# Designing an antibody Fv against a MoaD/ThiS family protein

The target is a MoaD/ThiS family protein from Candidatus Verstraetearchaeota. The site on it combines largely hydrophobic strand residues, a charged helical patch and neighbouring loops, including the C-terminal tail.

Target sequence: MGKVTVKFYQDIRDAAGVPSVEIEIEGPTPLTFFLENLAGRFERLKPLLGSLQTERAAAIVLVNGRAPIPISSAVLVGGEEISILPMVEGG

Starting design: VH: EVQLQESGPSLVKPSQTLSLTCSVTGDSITIDYDNWIRKFPGNKLEYMGYILGESYTRYNPSLESRISITRDTSKNQYYLQLNSVTTEDTATYFCARVDLATRRRYWGQGTTLTVSS VL: QAVVTQESALTTSPGETVTLTCRSSTGAVTTSNHANWVQEKPDHLFTGLIGGTSRRLPGVPARFSGSLIGDKAALTITGAQTEDEAIYFCALYSGTVWVFGGGTKLTVL

Folding the sequences together gives this model.
Amino acid sequence: MGKVTVKFYQDIRDAAGVPSVEIEIEGPTPLTFFLENLAGRFERLKPLLGSLQTERAAAIVLVNGRAPIPISSAVLVGGEEISILPMVEGG
Amino acid sequence: EVQLQESGPSLVKPSQTLSLTCSVTGDSITIDYDNWIRKFPGNKLEYMGYILGESYTRYNPSLESRISITRDTSKNQYYLQLNSVTTEDTATYFCARVDLATRRRYWGQGTTLTVSS
Amino acid sequence: QAVVTQESALTTSPGETVTLTCRSSTGAVTTSNHANWVQEKPDHLFTGLIGGTSRRLPGVPARFSGSLIGDKAALTITGAQTEDEAIYFCALYSGTVWVFGGGTKLTVL
């Protein structure tokens, strides 16, 4: 149906063990459901990904470079690039 | 080689809006943390905020009512706007990038802004 | 608001080991503060040294290391060089914002 590319950055990439992954979806998929399934594939990311729907989210999720607000508002249809970045960076 | 350069006015009057541009060269892509930092007379640094991707921003709470950071990816530029300035906003302003692909940090050379009536 | 405190000045000699510290007014510094260290040389030449408490950034000489010592973040220069004479700032993440310390002027005689 369609492929979604997930890119991991910084310490999140180290925990994932890969810089990116492609995941096929079979139809319109809520981002929150997609992230729950992603947590099942990447055991070291489960706490981080579980935090994303809480007030203490430890990461930023971008869909094609934009943060959905709220995260529950996004539906993936295939072809998206999901970036998972740490909340904390700076110079 | 990635380079950052700040540009904008060197003098602004109180109550006006400060607008600065950070131009990035030598990097063609990627999502990065694009920061603004300022250094006051007396050598104190203040972190102002960042933009990530096209529109995700985080600001220093002390500036939140006055600050806006925006980005134009097609020009490889990002911007600082600071409203209602006072003489206390006199500082050297730096843009800084955290490159997510390489983990490198880049700082501009700084641009000095004086707020004076 | 958190206040981040550093030594105002330290003096060392070439070849010596010197440690700069970074304290928070709100409590012990932990890895959750993501301590960063930045070097400033004339004229406004900023170079990042350490991120995430202890991660040496690309291109930074191995003599620079970051750690936690007691309740503080620390930057250690093992075998100081004359070119290490500079001002060193730490920055601590306070949950919503980075807070810089006042900077330490390191003199290498």
């Amino acid at each position: 149906m369609g492929k979604v590319t997930v890119k991991f950055y910084q310490d999140i990439r180290d925990a994932a063990g890969v810089p990116s992954v492609e995941i096929e979806i079979e139809g319109p998929t809520p981002l929150t459901f997609f992230l729950e399934n992603l947590a099942g594939r990447f055991e070291r990311l489960k706490p981080l990904l579980g935090s994303l729907q809480t007030e203490r989210a430890a990461a930023i999720v971008l869909v094609n470079g934009r943060a959905p607000i709220p995260i529950s508002s996004a539906v993936l249809v295939g072809g998206e690039e999901i970036s998972i970045l740490p909340m904390v960076e700076g110079g | 080689e990635v380079q950052l350069q700040e540009s904008g006015p060197s003098l602004v009057k109180p109550s006006q809006t400060l607008s600065l541009t950070c131009s990035v060269t030598g990097d063609s892509i990627t999502i990065d943390y694009d920061n603004w930092i300022r250094k006051f007379p007396g050598n104190k640094l203040e972190y102002m905020g960042y933009i990530l991707g096209e529109s995700y921003t985080r600001y220093n709470p002390s500036l939140e009512s006055r600050i806006s950071i925006t980005r134009d990816t097609s020009k490889n530029q990002y911007y600082l706007q600071l409203n209602s300035v006072t003489t206390e906003d006199t500082a050297t302003y730096f843009c800084a990038r955290v490159d997510l692909a390489t983990r490198r940090r880049y700082w501009g050379q700084g641009t000095t802004l004086t707020v004076s009536s | 608001q958190a206040v981040v405190t550093q030594e105002s000045a330290l003096t060392t000699s070439p070849g010596e080991t010197v440690t700069l510290t970074c304290r928070s007014s709100t409590g012990a510094v932990t890895t959750s503060n993501h301590a960063n260290w930045v070097q400033e040389k004339p004229d406004h030449l900023f170079t990042g040294l350490i991120g995430g408490t202890s991660r040496r950034l690309p291109g930074v000489p191995a003599r620079f290391s970051g750690s936690l010592i007691g309740d503080k973040a620390a930057l250690t220069i093992t075998g100081a060089q004359t070119e290490d004479e500079a001002i060193y700032f730490c920055a601590l993440y306070s949950g919503t914002v980075w807070v810089f310390g006042g900077g330490t002027k390191l003199t290498v005689l």

All structures and binding outcomes here come from computing and evaluating models, not from measurement. Binder residues are marked HC (heavy chain) or LC (light chain), and unmarked residues belong to the target. Numbering is sequential along each chain. Each candidate is made from, and compared with, the best design so far, called the reference.

## 1. HC I31L/Y56Q

Q: What comes of HC I31L/Y56Q, which reshapes a hydrophobic side chain in CDR-H1 and replaces a CDR-H2 ring with an amide?

A: The pair is predicted to impair binding and is dropped. Neither this candidate nor the starting design can be placed reliably on the target, so contacts offer no explanation.

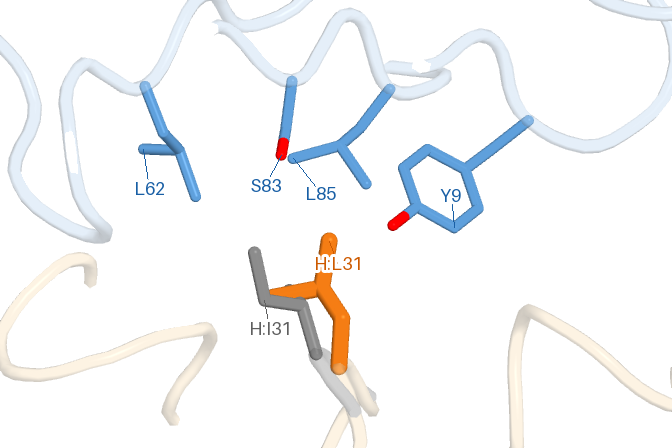
HC I31L is shown with the old side chain gray, the new one orange, and target Y9, L62, S83 and L85 blue. Here and below, any dashes link polar atoms that lie close in one sampled model; the text counts only contacts that most of the models share.

## 2. HC Y33F/R103G

Q: HC Y33F/R103G removes a hydroxyl from CDR-H1 and a charged side chain from CDR-H3. How does it fare?

A: It is a poorer predicted binder, and the starting design stays. With both binding modes uncertain, no particular interaction can be blamed.

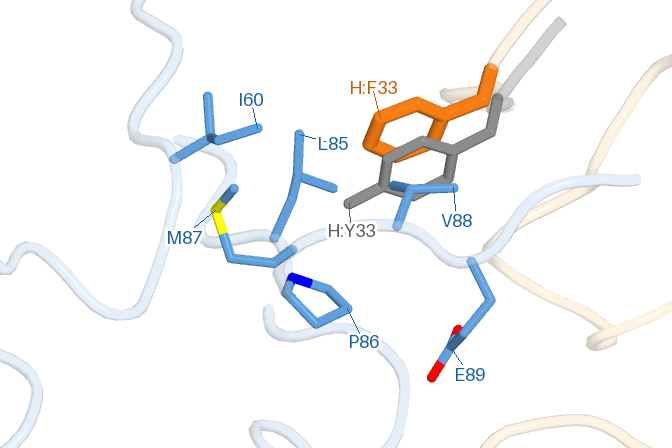
HC Y33F appears with target I60 and the stretch from L85 to E89.

## 3. HC R58L/LC Y93I

Q: What if HC R58L/LC Y93I puts aliphatic side chains into CDR-H2 and CDR-L3?

A: Predicted binding is impaired, so neither edit is kept. Again, there is no dependable model of the complex to say why.

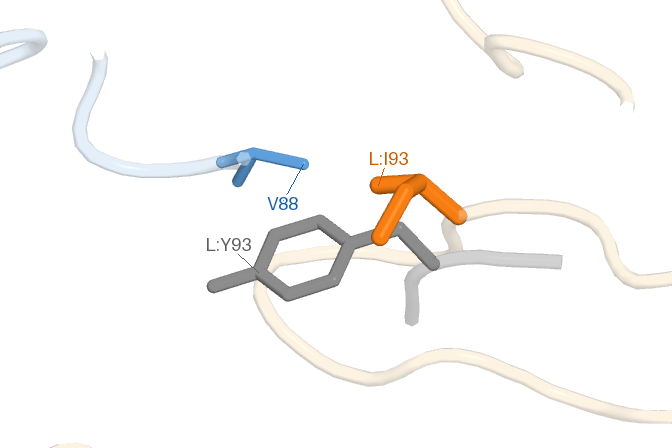
LC Y93I is drawn with target V88.

## 4. HC L52V

Q: HC L52V shortens a CDR-H2 side chain by one carbon. What follows?

A: This edit is predicted to improve binding greatly, and the candidate becomes the reference. The leucine version has no reliable placement, whereas the valine rests against L85 on a target strand. A compact hydrophobic side chain may let the loop settle onto this nonpolar surface, though that is an inference.

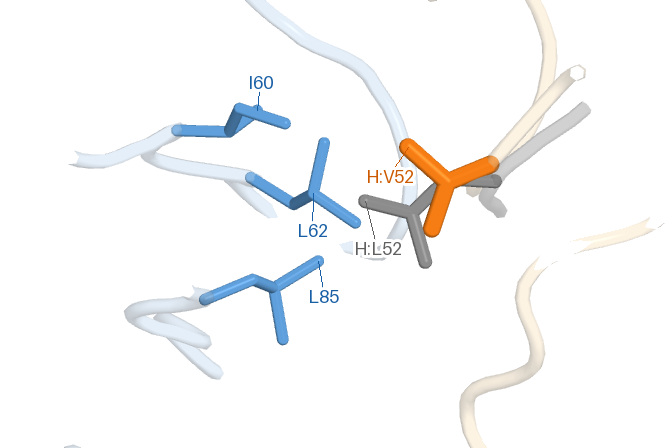
HC L52V is shown with target I60, L62 and L85.

## 5. HC R105F/LC N36D

Q: How does the design respond to HC R105F/LC N36D, with a ring in CDR-H3 and an acid in CDR-L1?

A: The result is a poorer predicted binder and is set aside. HC R105 only grazes E89 and G91, while the phenylalanine lies against G91. LC N36 has no consistent partner, while the aspartate meets G90 and G91 and hydrogen-bonds to the G91 backbone. Elsewhere, HC Y56 loses M87. Both edits make the binder more negative near an acidic tail, which may outweigh the added contacts.

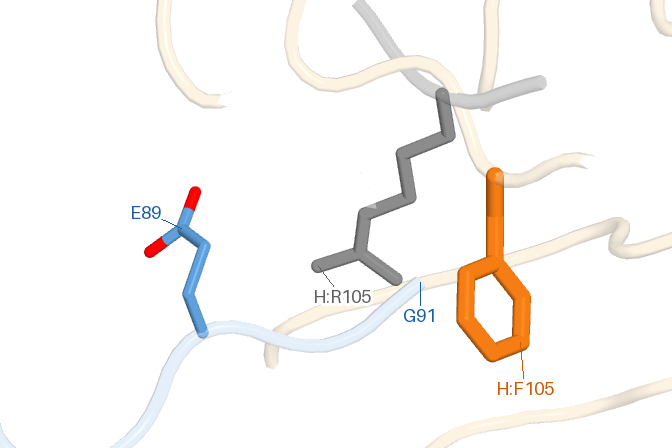
HC R105F appears with target E89 and G91.

## 6. HC L100Y/LC R55K

Q: HC L100Y/LC R55K enlarges a CDR-H3 residue and exchanges basic residues in CDR-L2. What is the effect?

A: The pair is predicted to impair binding severely and is discarded. HC L100 packs against Y9, Q10 and L85, and its backbone hydrogen-bonds to Q10. Tyrosine gives up Y9 and that bond, instead touching P86 and bonding to its backbone. LC K55 keeps the arginine's salt bridge to D11 but loses its bond to the G90 backbone.

HC Y33 and HC Y50 also lose their hydrogen bonds to the P86 and M87 backbone, and HC V52 leaves L85. The larger ring plausibly displaces its neighbours, but the two edits are not tested separately.

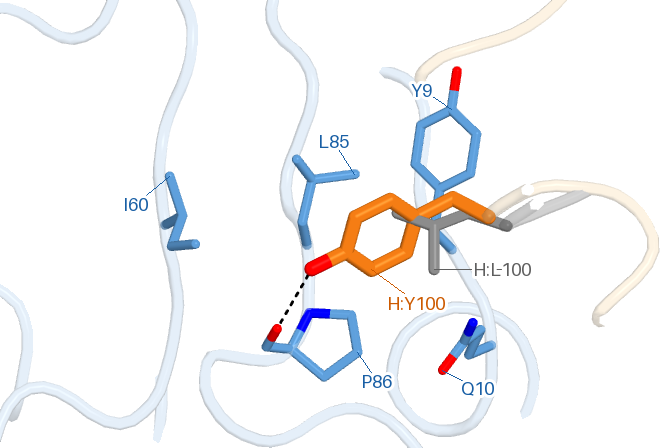
HC L100Y is drawn with target Y9, Q10, I60, L85 and P86.

## 7. HC Y56L/LC H34Y

Q: What happens with HC Y56L/LC H34Y, in CDR-H2 and CDR-L1?

A: This is a poorer predicted binder, so the reference stands. HC Y56 spans I60, A67 and M87, but leucine reaches only the first two, and HC V52 loses L85. Either residue at LC 34 contacts V88. A ring at HC 56 may cover this hydrophobic patch better, although the LC edit could also be responsible.

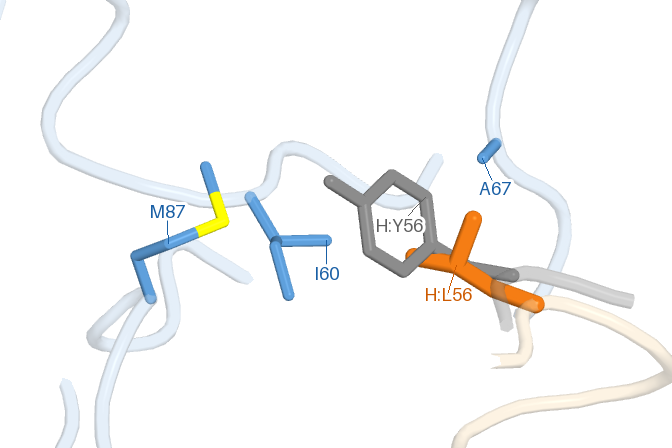
HC Y56L is shown with target I60, A67 and M87.

## 8. HC Y56F/A101E

Q: HC Y56F/A101E takes a hydroxyl from CDR-H2 and adds an acid to CDR-H3. Where does that lead?

A: It gives a better predicted binder, and both edits carry forward. Phenylalanine retains the tyrosine's contacts with I60, A67 and M87. Where HC A101 merely brushes Y9, glutamate packs against it and forms a salt bridge with the helical R13. Meanwhile, LC R55 loses its bridge to D11. The longer reach at HC 101 may help, but neither edit can be credited alone.

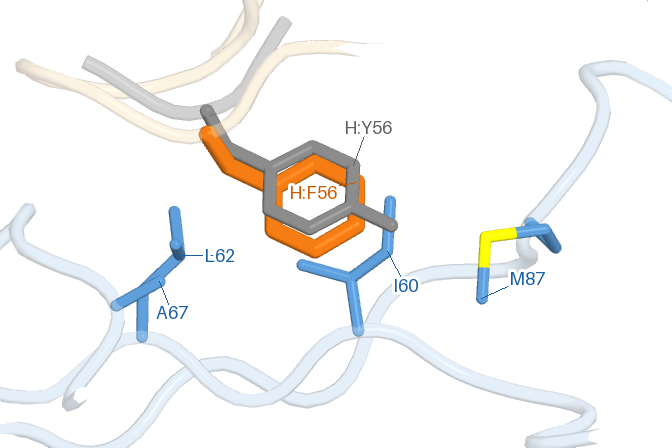
HC Y56F appears with target I60, L62, A67 and M87.

## 9. HC S55N/R105H

Q: What about HC S55N/R105H, placing an amide in CDR-H2 and a histidine in CDR-H3?

A: Binding is predicted to improve, making this the reference. HC S55 scarcely reaches R66, whereas asparagine lies against R66 and A67 and hydrogen-bonds to the A67 backbone. HC R105 forms a salt bridge with E89 in the preceding reference, and histidine leaves only a glancing contact. HC Y33 gains V88 as HC R58 loses its packing with M87. The closer fit to the target loop may compensate for the lost bridge.

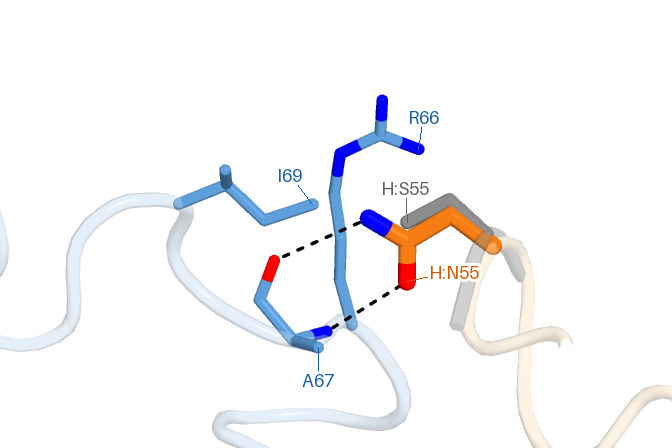
HC S55N is drawn with target R66, A67 and I69.

## 10. HC R58K/E101L

Q: HC R58K/E101L keeps a positive charge in CDR-H2 and turns a CDR-H3 acid hydrophobic. What results?

A: Predicted binding is about the same, and the reference is retained. Both residues at HC 58 only skim M87. At HC 101, leucine trades the R13 salt bridge for packing against Y9, suggesting that either interaction can serve.

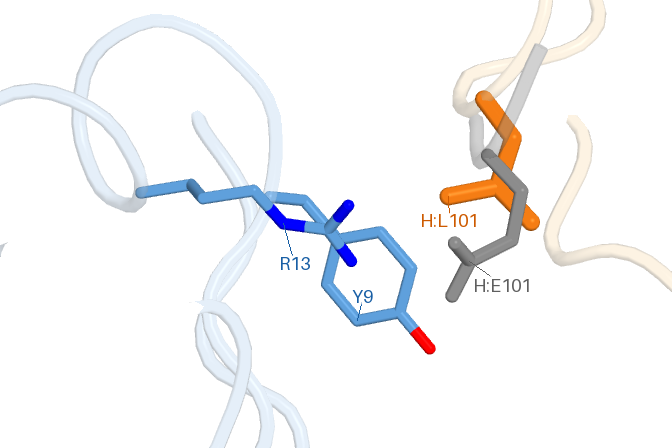
HC E101L is shown with target Y9 and R13.

## 11. LC R55N

Q: What does LC R55N do by replacing a CDR-L2 charge with a shorter amide?

A: It leaves predicted binding essentially unchanged and is not adopted. The arginine now makes only faint contact with E89 and G90, while asparagine hydrogen-bonds to the G90 backbone. That gain may be offset by lost packing between HC Y33 and V88 and between HC R103 and Q10.

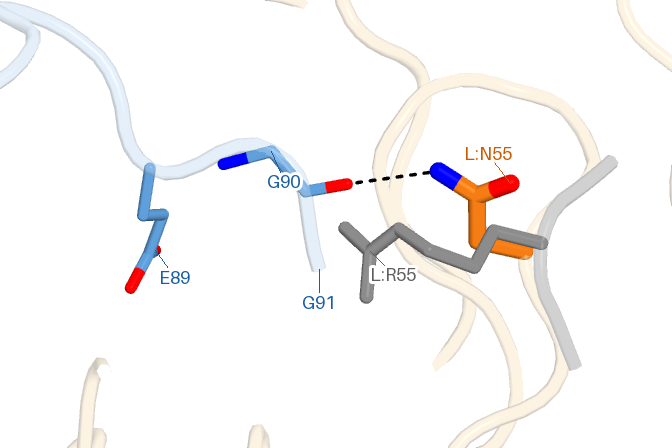
LC R55N appears with target E89, G90 and G91.

## 12. HC N55E/V98N

Q: HC N55E/V98N brings an acid to CDR-H2 and an amide to CDR-H3. How does it compare?

A: Together the edits are predicted to impair binding, and both are dropped. HC E55 forms a salt bridge with R66 but gives up the asparagine's packing and its bond to the A67 backbone. HC N98 keeps the valine's contact with E89 and adds a hydrogen bond, and HC R58 regains M87. New polar pairings may not repay the cost of shedding water and loosening the fit at A67.

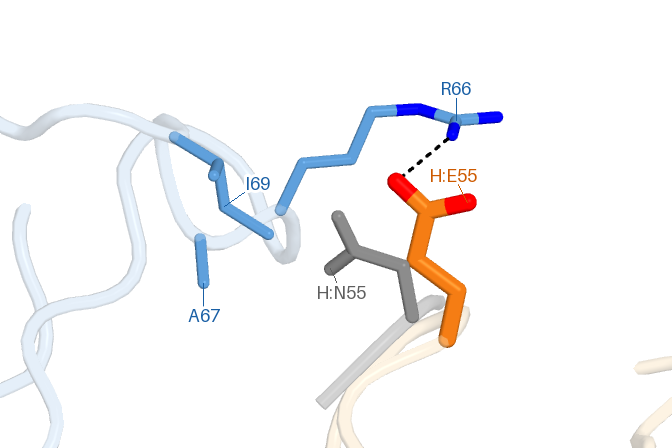
HC N55E is drawn with target R66, A67 and I69.

## 13. HC V98L

Q: What if HC V98L lengthens this CDR-H3 side chain?

A: The candidate is a comparable predicted binder, so valine stays. Both residues lean on E89, and the extra carbon finds no new partner.

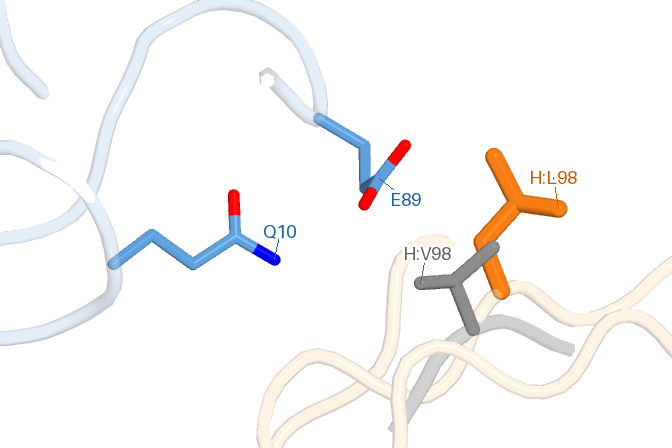
HC V98L is shown with target Q10 and E89.

## 14. HC F56Y/LC Y93L

Q: HC F56Y/LC Y93L restores a CDR-H2 hydroxyl and removes a CDR-L3 ring. What is the outcome?

A: Predicted binding holds roughly level, and the reference remains. Tyrosine at HC 56 keeps I60 and A67 but not M87, so that last contact seems dispensable here. At LC 93, leucine meets V88 as tyrosine does.

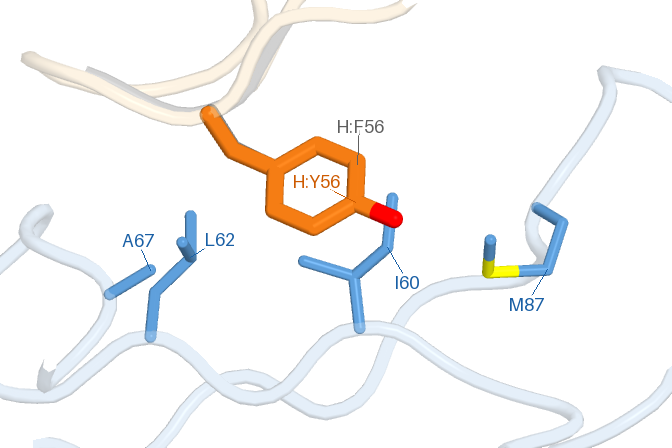
HC F56Y appears with target I60, L62, A67 and M87.

## 15. LC W98F

Q: How does LC W98F, a smaller aromatic in CDR-L3, perform?

A: It makes little difference to predicted binding and is not kept. Both rings sit against V88, which apparently does not require tryptophan's larger surface.

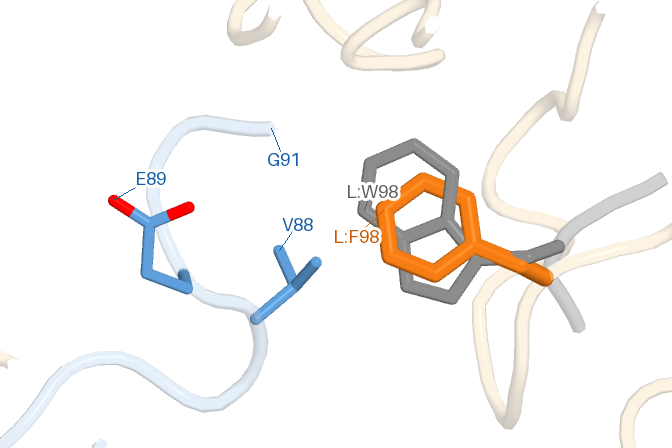
LC W98F is drawn with target V88, E89 and G91.

## What this target wants

The best design is candidate 9, a far better predicted binder than the start, with a confidently modelled interface. It carries HC L52V/S55N/Y56F/A101E/R105H.

Final design: VH: EVQLQESGPSLVKPSQTLSLTCSVTGDSITIDYDNWIRKFPGNKLEYMGYIVGENFTRYNPSLESRISITRDTSKNQYYLQLNSVTTEDTATYFCARVDLETRRHYWGQGTTLTVSS VL: QAVVTQESALTTSPGETVTLTCRSSTGAVTTSNHANWVQEKPDHLFTGLIGGTSRRLPGVPARFSGSLIGDKAALTITGAQTEDEAIYFCALYSGTVWVFGGGTKLTVL

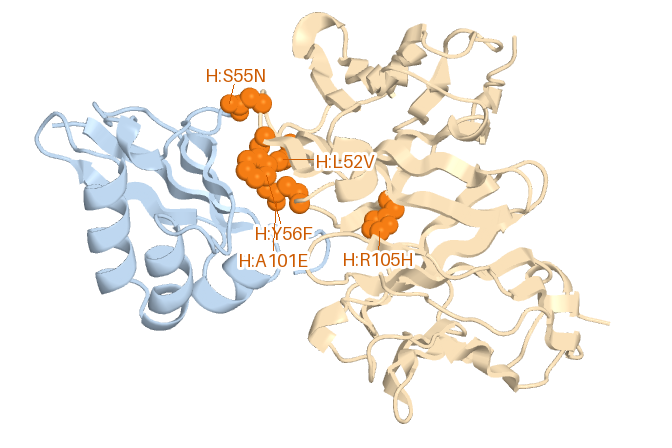
The whole final complex shows the target pale blue, the binder pale orange, and side chains that differ from the start as orange spheres.

The predictions favor well-sized hydrophobic side chains over the target's strands. The clearest case, and the only gain isolated to one edit, is valine at HC 52, against I60 and L85. Paired edits point less firmly to an aromatic ring at HC 56 and to leucine at HC 100, against Y9, Q10 and L85.

Around this core, they favor asparagine at HC 55 for the A67 backbone, and a residue at HC 101 that reaches R13 or Y9. In the final model, HC Y33 and HC Y50 hydrogen-bond to the tail's backbone, HC I31 covers Y9 and L85, HC E54 pairs with R66, and HC R103 pairs with D11. LC H34, LC Y93 and LC W98 surround V88, and the latter two tolerate somewhat smaller hydrophobic replacements.

The predictions argue against leucine at HC 52 and, on the evidence of paired edits, against tyrosine at HC 100, glutamate at HC 55 and added negative charge near the tail. A new hydrogen bond or salt bridge is no assurance of better predicted binding when it costs existing packing.